How do you grip a surface where greasy side chains sit right beside charges and exposed backbone? That is the problem posed by this site on a bacterial Cro/CI family transcriptional regulator. A binder has to cover the nonpolar patches while giving nearby polar groups either a partner or access to water. All structures and binding outcomes here come from computation, not experiment.

Target: METLGGKLRALRLAKNLTLQQVAKQAHCTAAHLSQIENDKASPSIATLKKIAAVLEARIVDFFDDETDEDPVVLDPSQWVRVSLPRWKADIKQMVRMVKHRHMQPFYTVIQPGGGAKEDYHHVGEEFGLVLEGELTLRLGDNVYQVPAGSSFYYSSTQPHAWTNEAKQPCRLVWVVTPPSW

Starting minibinder: MDIEELAKEALKMSDEDAKDLLLDFLKEEKKENKKEVSDGTLEDGADIILQFIKDGRSEKQLVSMLKAVKEHFHKDPLDFINLFIFFKVLFQ

Predicted structure:
């Protein structure tokens, strides 16, 4: 998804266009477009311009990792929300994009009895602060209670899970580095 | 059922039926890729795709997401949240 080919494929799929439809309008073969999308061929500038035009994009859009439209300050209505009903949790990413960033920040609400249903581990570190309620944090064989006002920090390489075993919602901010969510 | 038909049917169904259909799709992808993915994780994926549908997406947008899910699944099947966030930003 982060290569030129991956970006072109994502845009083509988003517009529900086939390889043949884009190739015909861009005056190249579907085979050549497929190779470009799979990073097996590098298009000429002329070919890339034609493909980008069909996809209603500019060449610069494929090489600009940060746009003028990525504000430093985001209103909560701009956060990217994901609801996890099985976890009884709402997870909101507090930045629009994490590409080329080292931190992936979240605001999360966990209802009573909720939390991660499986232990996870991945490369990196996690930091968080409980704003309201309390969080039960499991790291390997150890269990920690994190009350409101307390922070936590751990290596993500350990199996870890978090739950809300209290009767009130738990609200927290947490950051994953590098982005792995 | 191919992805275009899956998208068309999922948009017409109740949430419960659409989730079952999406879960069947993900189970087939798990089988094809022979990855160790829990049934709970597949259910989480179906819930995330259902949220994409409930955001009022067109059939074409859903087809695009389902194709990307198929492609991404064999690379990193635990990353449904990241894929959902990507498409939500893309189609906002």
């Amino acid at each position: 998804m982060e290569t030129l080919g991956g970006k072109l494929r994502a845009l083509r799929l988003a517009k529900n266009l086939t390889l043949q439809q884009v190739a015909k309008q861009a005056h190249c073969t579907a085979a050549h477009l497929s190779q470009i999308e799979n990073d097996k061929a590098s298009p000429s500038i002329a070919t890339l311009k034609k493909i980008a035009a069909v996809l209603e994009a500019r060449i610069v859009d494929f090489f600009d990792d940060e746009t003028d439209e990525d504000p430093v300050v985001l209103d909560p209505s701009q956060w990217v929300r994901v609801s996890l009903p099985r976890w009884k949790a709402d997870i909101k990413q507090m930045v629009r994009m994490v590409k080329h960033r080292h931190m992936q920040p979240f605001y999360t609400v966990i209802q009573p009895g909720g939390g991660a249903k499986e232990d996870y581990h991945h490369v990196g570190e996690e930091f968080g602060l409980v704003l309201e309620g309390e969080l039960t944090l499991r790291l390997g064989d150890n269990v920690y209670q994190v009350p409101a006002g307390s922070s936590f920090y751990y290596s993500s390489t350990q199996p870890h899970a978090w739950t809300n075993e209290a009767k009130q919602p738990c609200r927290l901010v947490w950051v994953v580095t590098p982005p792995s969510w | 059922m191919d992805i275009e038909e899956l998208a068309k049917e999922a948009l017409k169904m109740s949430d419960e039926d659409a989730k079952d259909l999406l879960l069947d799709f993900l189970k087939e992808e798990k089988k094809e890729n022979k990855k160790e993915v829990s049934d709970g994780t597949l259910e989480d994926g179906a819930d995330i795709i259902l949220q994409f549908i409930k955001d009022g997406r067109s059939e074409k947008q859903l087809v695009s997401m389902l194709k990307a899910v198929k492609e991404h699944f064999h690379k990193d099947p635990l990353d449904f949240i990241n894929l959902f966030i990507f498409f939500k930003v893309l189609f906002q």

The 92-residue starting design is our first lead. Its helix 3 lies along target residues S83 to W87, while its helix 5 covers target V80, V82 and W181. Each mutant is made from the current lead and compared with it.

## Mutant 1: E43P

Binder E43, in helix 3, only grazes target R86. With proline there, the design ranks far worse than the current lead. No reliable complex emerges, so the new contacts are unknown. Proline lacks the backbone NH that helices use for hydrogen bonding, and it may distort this one.

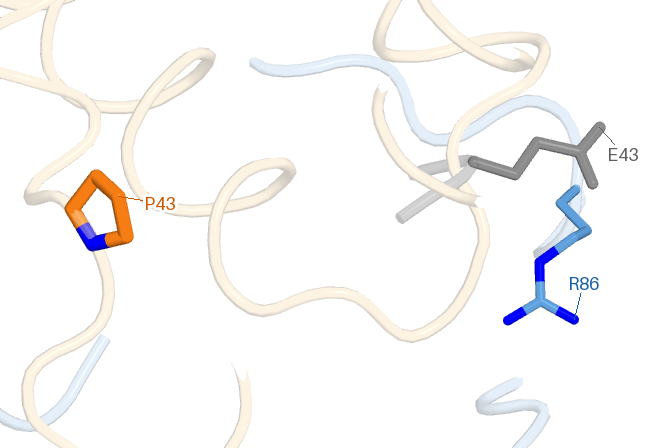
E43P near target R86, overlaid on the earlier pose, with the old side chain gray, the new one orange and target residues blue. In every panel, a dashed line is a polar contact in that particular model; the text follows the consensus of the predictions, so the two can differ.

## Mutant 2: D44E/N82A/K88W

In helix 3, binder D44 forms a salt bridge with target R86, and both hydrogen-bonds to and rests against target W87. In helix 5, binder N82 lies against target W181 and bonds to its backbone, while binder K88 touches target V80 and bonds to the backbone of target R81.

This mutant is expected to be a much weaker binder, and its placement is uncertain. Several polar links are at risk together, so no single change can be blamed.

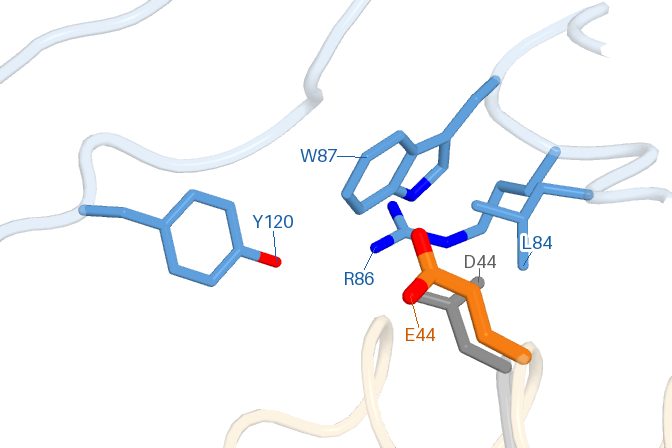
D44E overlaid on the earlier pose, with target L84, R86, W87 and Y120.

## Mutant 3: D44R/E71L/L90S

Binder D44, the partner of target R86, has its charge reversed. Binder E71 in helix 4 has no lasting target contact, and L90 in helix 5 just brushes target A10 and L11. The result scores far below the current lead, with no dependable binding geometry. Repulsion between two arginines is plausible, although the other changes could contribute.

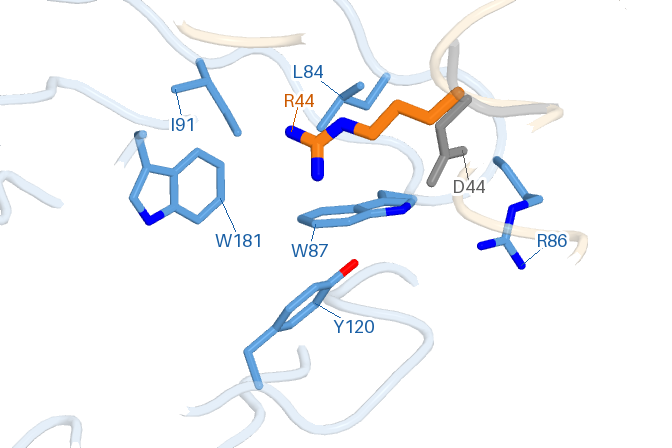
D44R on the earlier pose, among target L84, R86, W87, I91, Y120 and W181.

## Mutant 4: D44Q

Only binder D44 changes, trading the carboxylate that meets target R86 and W87 for a longer, neutral amide. The mutant ranks far worse and cannot be placed with confidence. Glutamine can hydrogen-bond but cannot form a salt bridge, which suggests that aspartate's charge, its short reach or both matter here.

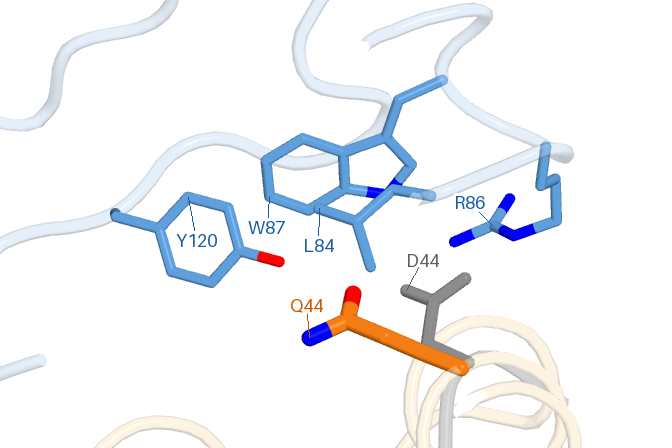
D44Q on the earlier pose, beside target L84, R86, W87 and Y120.

## Mutant 5: D47G

A turn further along helix 3, binder D47 leans on target P85. The glycine version is expected to be a much weaker binder. Its contacts are unresolved, but glycine removes the side chain and tends to loosen helices, and either effect could account for the drop.

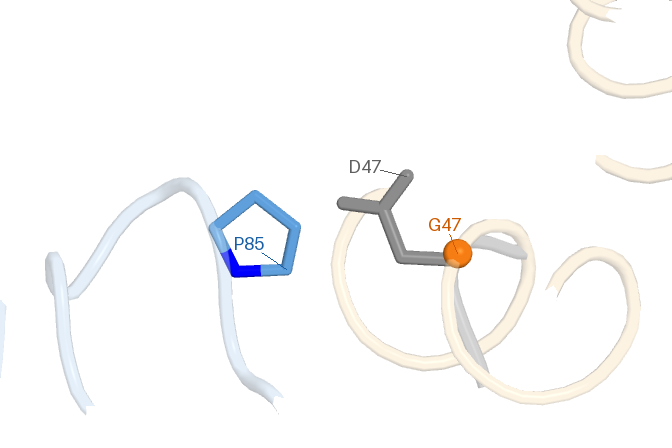
D47G and target P85, shown in the earlier pose.

## Mutant 6: D44E/E71Q/F86R

Binder D44 pairs with target R86, binder E71 has no steady partner, and F86 in helix 5 rests on target M1 and A10. The triple mutant scores below the current lead, and its pose is doubtful. A longer acid may misalign the salt bridge, and arginine may suit the phenyl ring's surroundings poorly. Nothing in the contacts explains why the loss is smaller than in mutant 2.

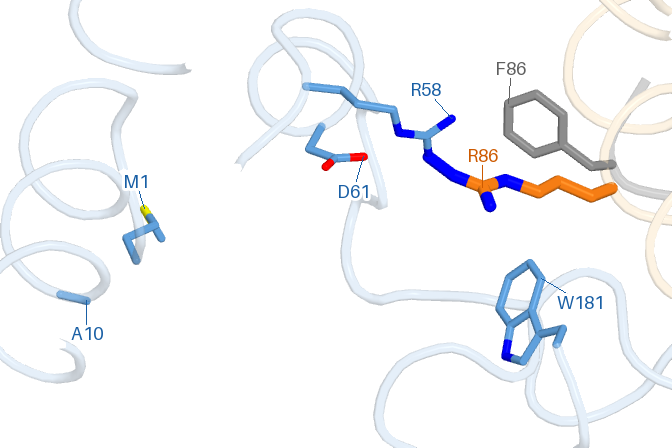
Binder change F86R with target M1, A10, R58, D61 and W181.

## Mutant 7: E43D/F87A

Binder E43 is in glancing contact with target R86, while F87 in helix 5 makes no consistent contact with the target. Shrinking both gives a design that ranks worse, without a trustworthy pose. Direct contacts offer little explanation. Aspartate is a poorer helix former than glutamate, and the lost ring may have supported the binder's own fold.

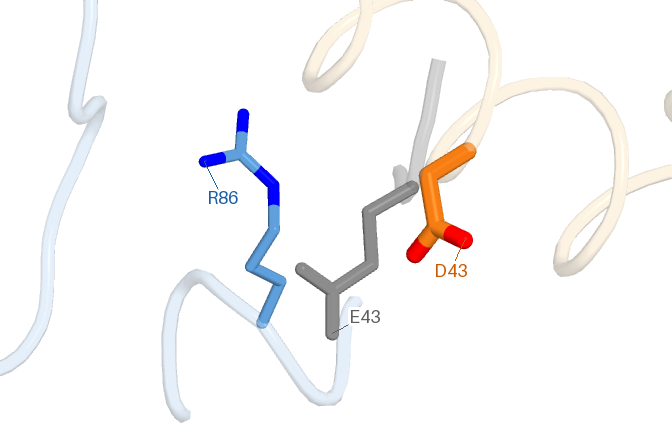
E43D next to target R86.

## Mutant 8: D44H/K88M

These changes replace binder D44, which holds target R86 and W87, and binder K88, which meets target V80 and the R81 backbone. The pair scores far below the current lead and yields no convincing complex. Histidine is bulkier than aspartate and lacks its negative charge, so it probably serves the arginine poorly, though methionine's share is unknown.

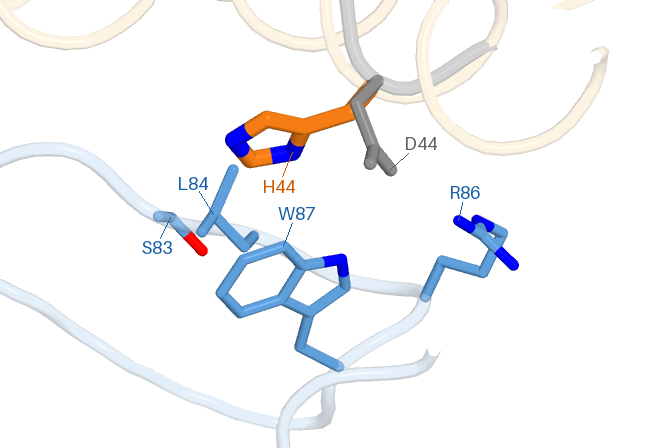
D44H superimposed on the earlier pose, with target S83, L84, R86 and W87.

## Mutant 9: E43R/D44I/Q51F

All three positions lie in binder helix 3. E43 skims target R86, D44 forms the salt bridge to it, and Q51 sits against target S83 and hydrogen-bonds to its backbone. A much weaker binder is expected, with no clear docking position. Two acids near the target's arginine give way to a positive charge and a hydrocarbon, which probably disfavors the approach. Phenylalanine also cannot replace glutamine's hydrogen bond.

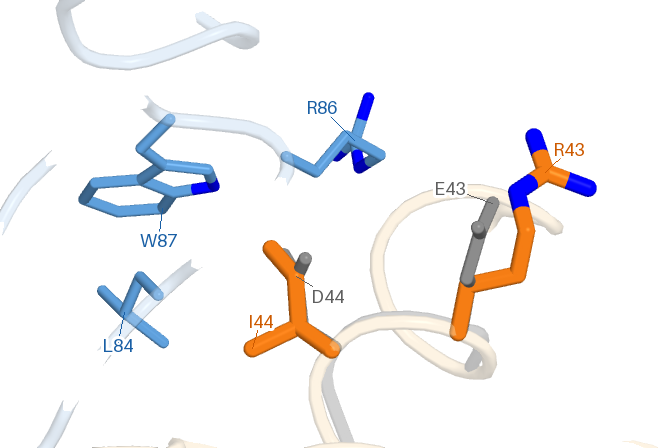
D44I and E43R on the earlier pose, facing target L84, R86 and W87.

## Mutant 10: D44I/Q92E

Each of these binder residues engages an arginine: D44 pairs with target R86, and the terminal Q92 hydrogen-bonds to target R96. The mutant ranks far worse, and its interface cannot be read reliably. Any attraction from the new terminal glutamate apparently fails to make up for the missing aspartate.

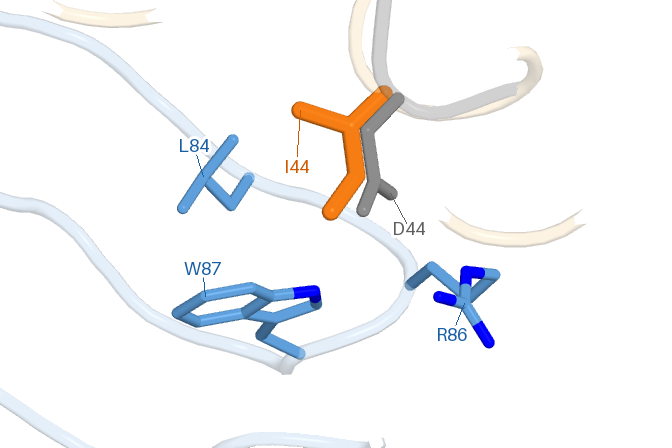
D44I with target L84, R86 and W87, using the earlier pose.

## Mutant 11: T41N/N82L

Binder T41 in helix 3 lightly touches target R86 and E118. Binder N82 contacts target W181 and hydrogen-bonds to its backbone. This combination scores below the current lead, which is still the starting design. The pose is unsettled, but leucine has no polar side-chain atoms, so a lost hydrogen bond is one possible cause.

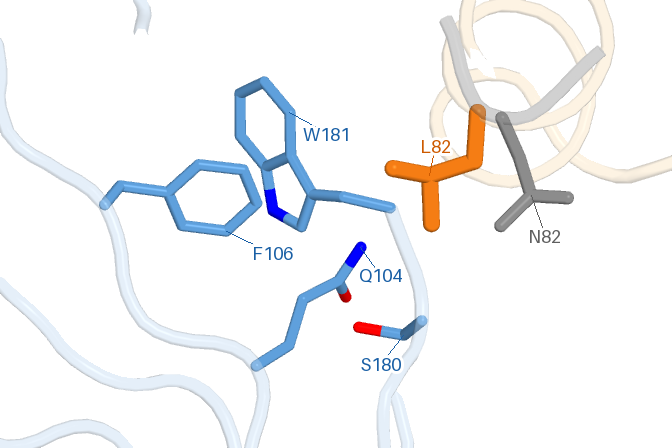
N82L overlaid on the earlier pose, near target Q104, F106, S180 and W181.

## Mutant 12: A68M

Binder A68 sits in helix 4 and has no stable contact with the target. With methionine in its place, the design is expected to be a stronger binder and becomes the current lead.

M68 reaches target I45 and W181, and the binder shifts. Binder L78 now meets target H122, and binder N82 gains hydrogen bonds to target Q104 and S180. In exchange, binder S38 loses its hydrogen bond to target E118, and binder I81 leaves target W181. The long, flexible side chain probably covers a nonpolar patch that alanine could not reach.

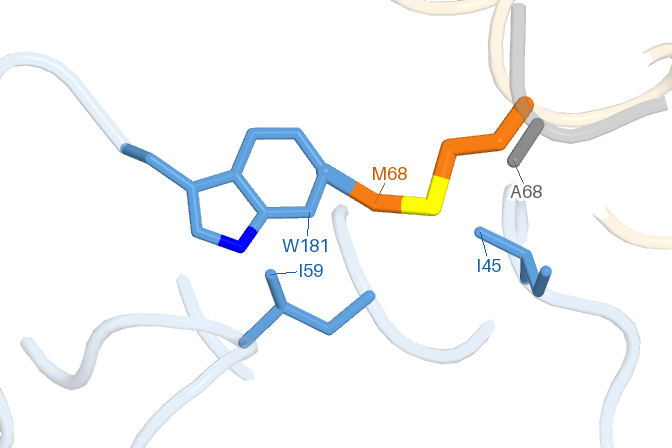
A68M with target I45, I59 and W181, the old binder overlaid on the new pose.

## Mutant 13: D44V/F84D

In the shifted complex, binder D44 still bonds to target R86 and W87, and F84 in helix 5 covers target V82. The mutant ranks far worse than the current lead and has no well-defined pose. Both changes look mismatched, since one offers a hydrocarbon to a charge and the other a charge to a hydrocarbon.

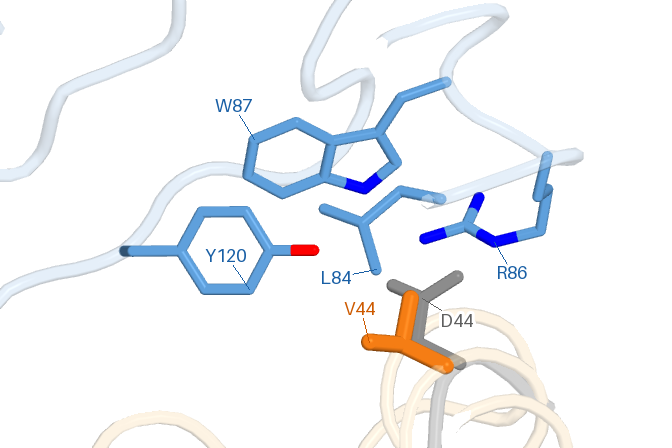
D44V on the earlier pose, with target L84, R86, W87 and Y120.

## Mutant 14: D44Y/V89T

Binder D44, facing target R86 and W87, changes along with V89, a helix 5 residue that touches target M97. This design scores far below the current lead, and where it would sit is unclear. Tyrosine is large and uncharged, while threonine brings a hydroxyl to a nonpolar contact, so both may carry a cost.

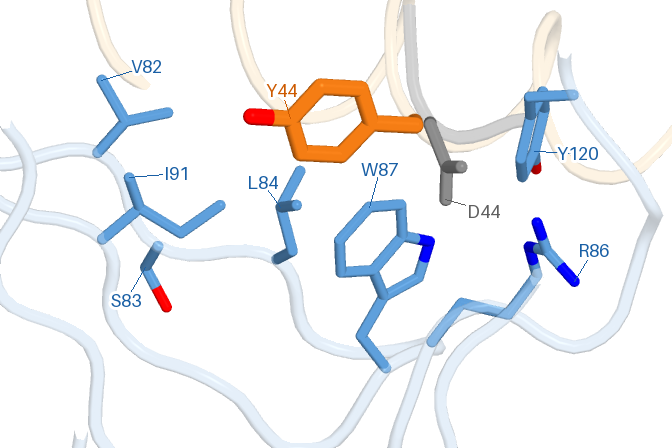
D44Y in the earlier pose, surrounded by target residues including L84, R86, W87 and Y120.

## Mutant 15: D44E/I85M/Q92A

Binder D44 is linked to target R86 and W87, I85 in helix 5 nestles against target V80, V82 and Q93, and binder Q92 now only grazes target R96. The mutant is expected to be a much weaker binder, with no credible placement. Every design containing D44E has fallen back, hinting that charge alone is insufficient, but that change is never tested by itself.

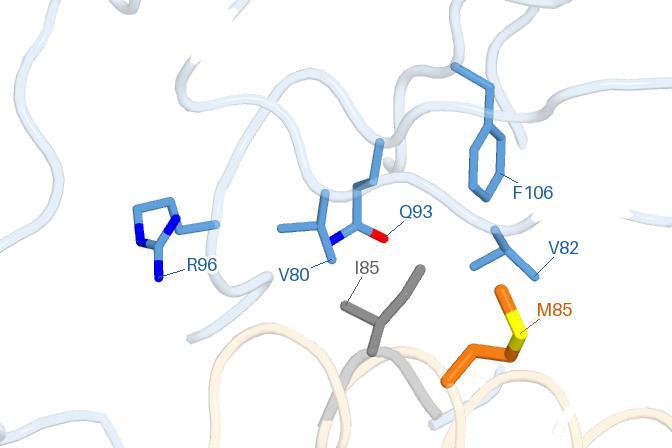
I85M on the earlier pose, with target V80, V82, Q93, R96 and F106.

## Mutant 16: K67E/L83I

Binder K67 in helix 4 has no regular target partner, and L83 in helix 5 lies against target W181. The double mutant scores above the current lead, so both changes are carried forward with A68M.

Binder E67 just reaches target S44 and A46, and I83 keeps the tryptophan contact. These small differences do not clearly explain the gain. Glutamate may suit the start of the nearby target helix, where backbone NH groups are often exposed, or isoleucine may fit more snugly.

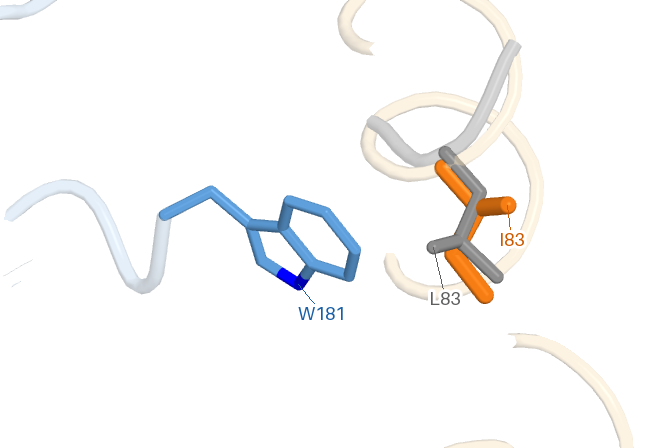
L83I beside target W181.

## Mutant 17: D76I/I85H

Binder D76, in the loop before helix 5, rests on target Y120, while binder I85 contacts target V80, V82 and Q93. The design ranks far worse, and its new contacts cannot be trusted. A flat, polar histidine may fit badly against the valines, and losing the aspartate could unsettle the start of helix 5.

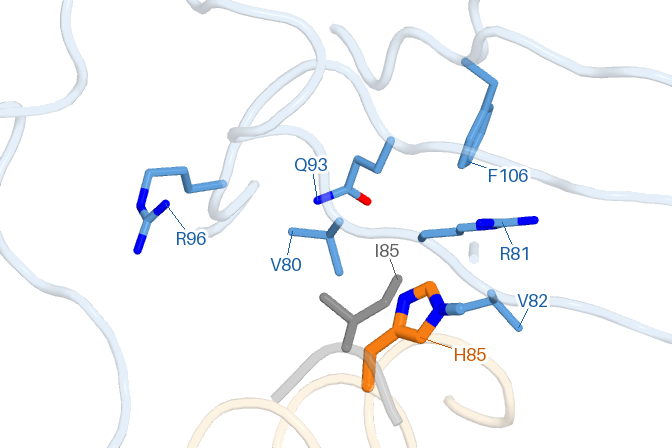
I85H among target V80, R81, V82, Q93, R96 and F106.

## Mutant 18: F73G/D76N/F86Y

In the binder's loop, F73 has no persistent target contact and D76 touches target Y120. Binder F86 now lies against target I45, I59, V60, F63 and W181. This mutant ranks better than the current lead, and all three changes are kept.

Binder N76 stays on target Y120 and adds a hydrogen bond to the backbone of target H121. Binder Y86 retains target V60, F63 and W181, while G73 stays out of the interface. Elsewhere, binder E67 settles on target I45 and bonds to its backbone, binder M68 gains target I59 but leaves A46 and K49, and binder E71 loses a salt bridge to target K50. The new backbone bonds may explain the improvement, but no change is isolated.

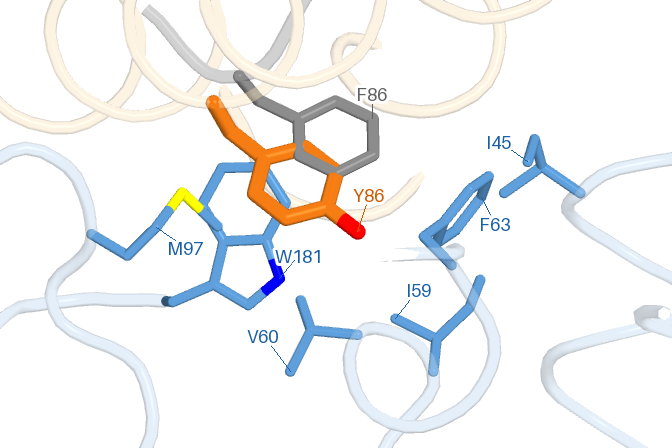
F86Y with target I45, I59, V60, F63, M97 and W181.

## What the target wants

The best design overall is mutant 18, which carries K67E/A68M/F73G/D76N/L83I/F86Y. It ranks far better than the start, and its interface is predicted with confidence.

Final sequence: MDIEELAKEALKMSDEDAKDLLLDFLKEEKKENKKEVSDGTLEDGADIILQFIKDGRSEKQLVSMLEMVKEHGHKNPLDFINIFIYFKVLFQ

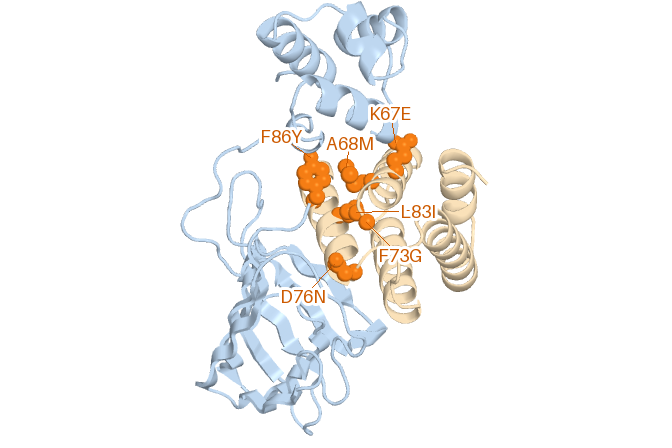
The whole final complex, with the target pale blue, the binder pale orange and side chains that differ from the start as orange spheres.

The predictions favor a short acid at binder position 44, facing target R86 and W87. Every mutant that replaces this aspartate ranks lower, although only D44Q tests the position alone. Nearby, they favor keeping binder D47 against target P85, and disfavor proline at 43 or glycine at 47.

They also favor broad nonpolar coverage. The clearest case is methionine at binder position 68, reaching target I45, I59 and W181. In the final model, binder I48, I81, F84, I85 and V89 cover the target strand bearing V80, V82 and L84, and an aromatic ring at binder position 86 meets target V60, F63 and W181. Polar or charged replacements at binder positions 84, 85 and 89, and arginine at 86, look best avoided, though each is tried only alongside other changes.

Around those patches, the best model supplies hydrogen-bond partners for the target's backbone: binder Q51 for target S83, E67 for I45, N76 for H121, N82 for S180 and K88 for R81. The favored design keeps these polar links and the aspartate in place while extending hydrophobic side chains onto the nonpolar surface between them.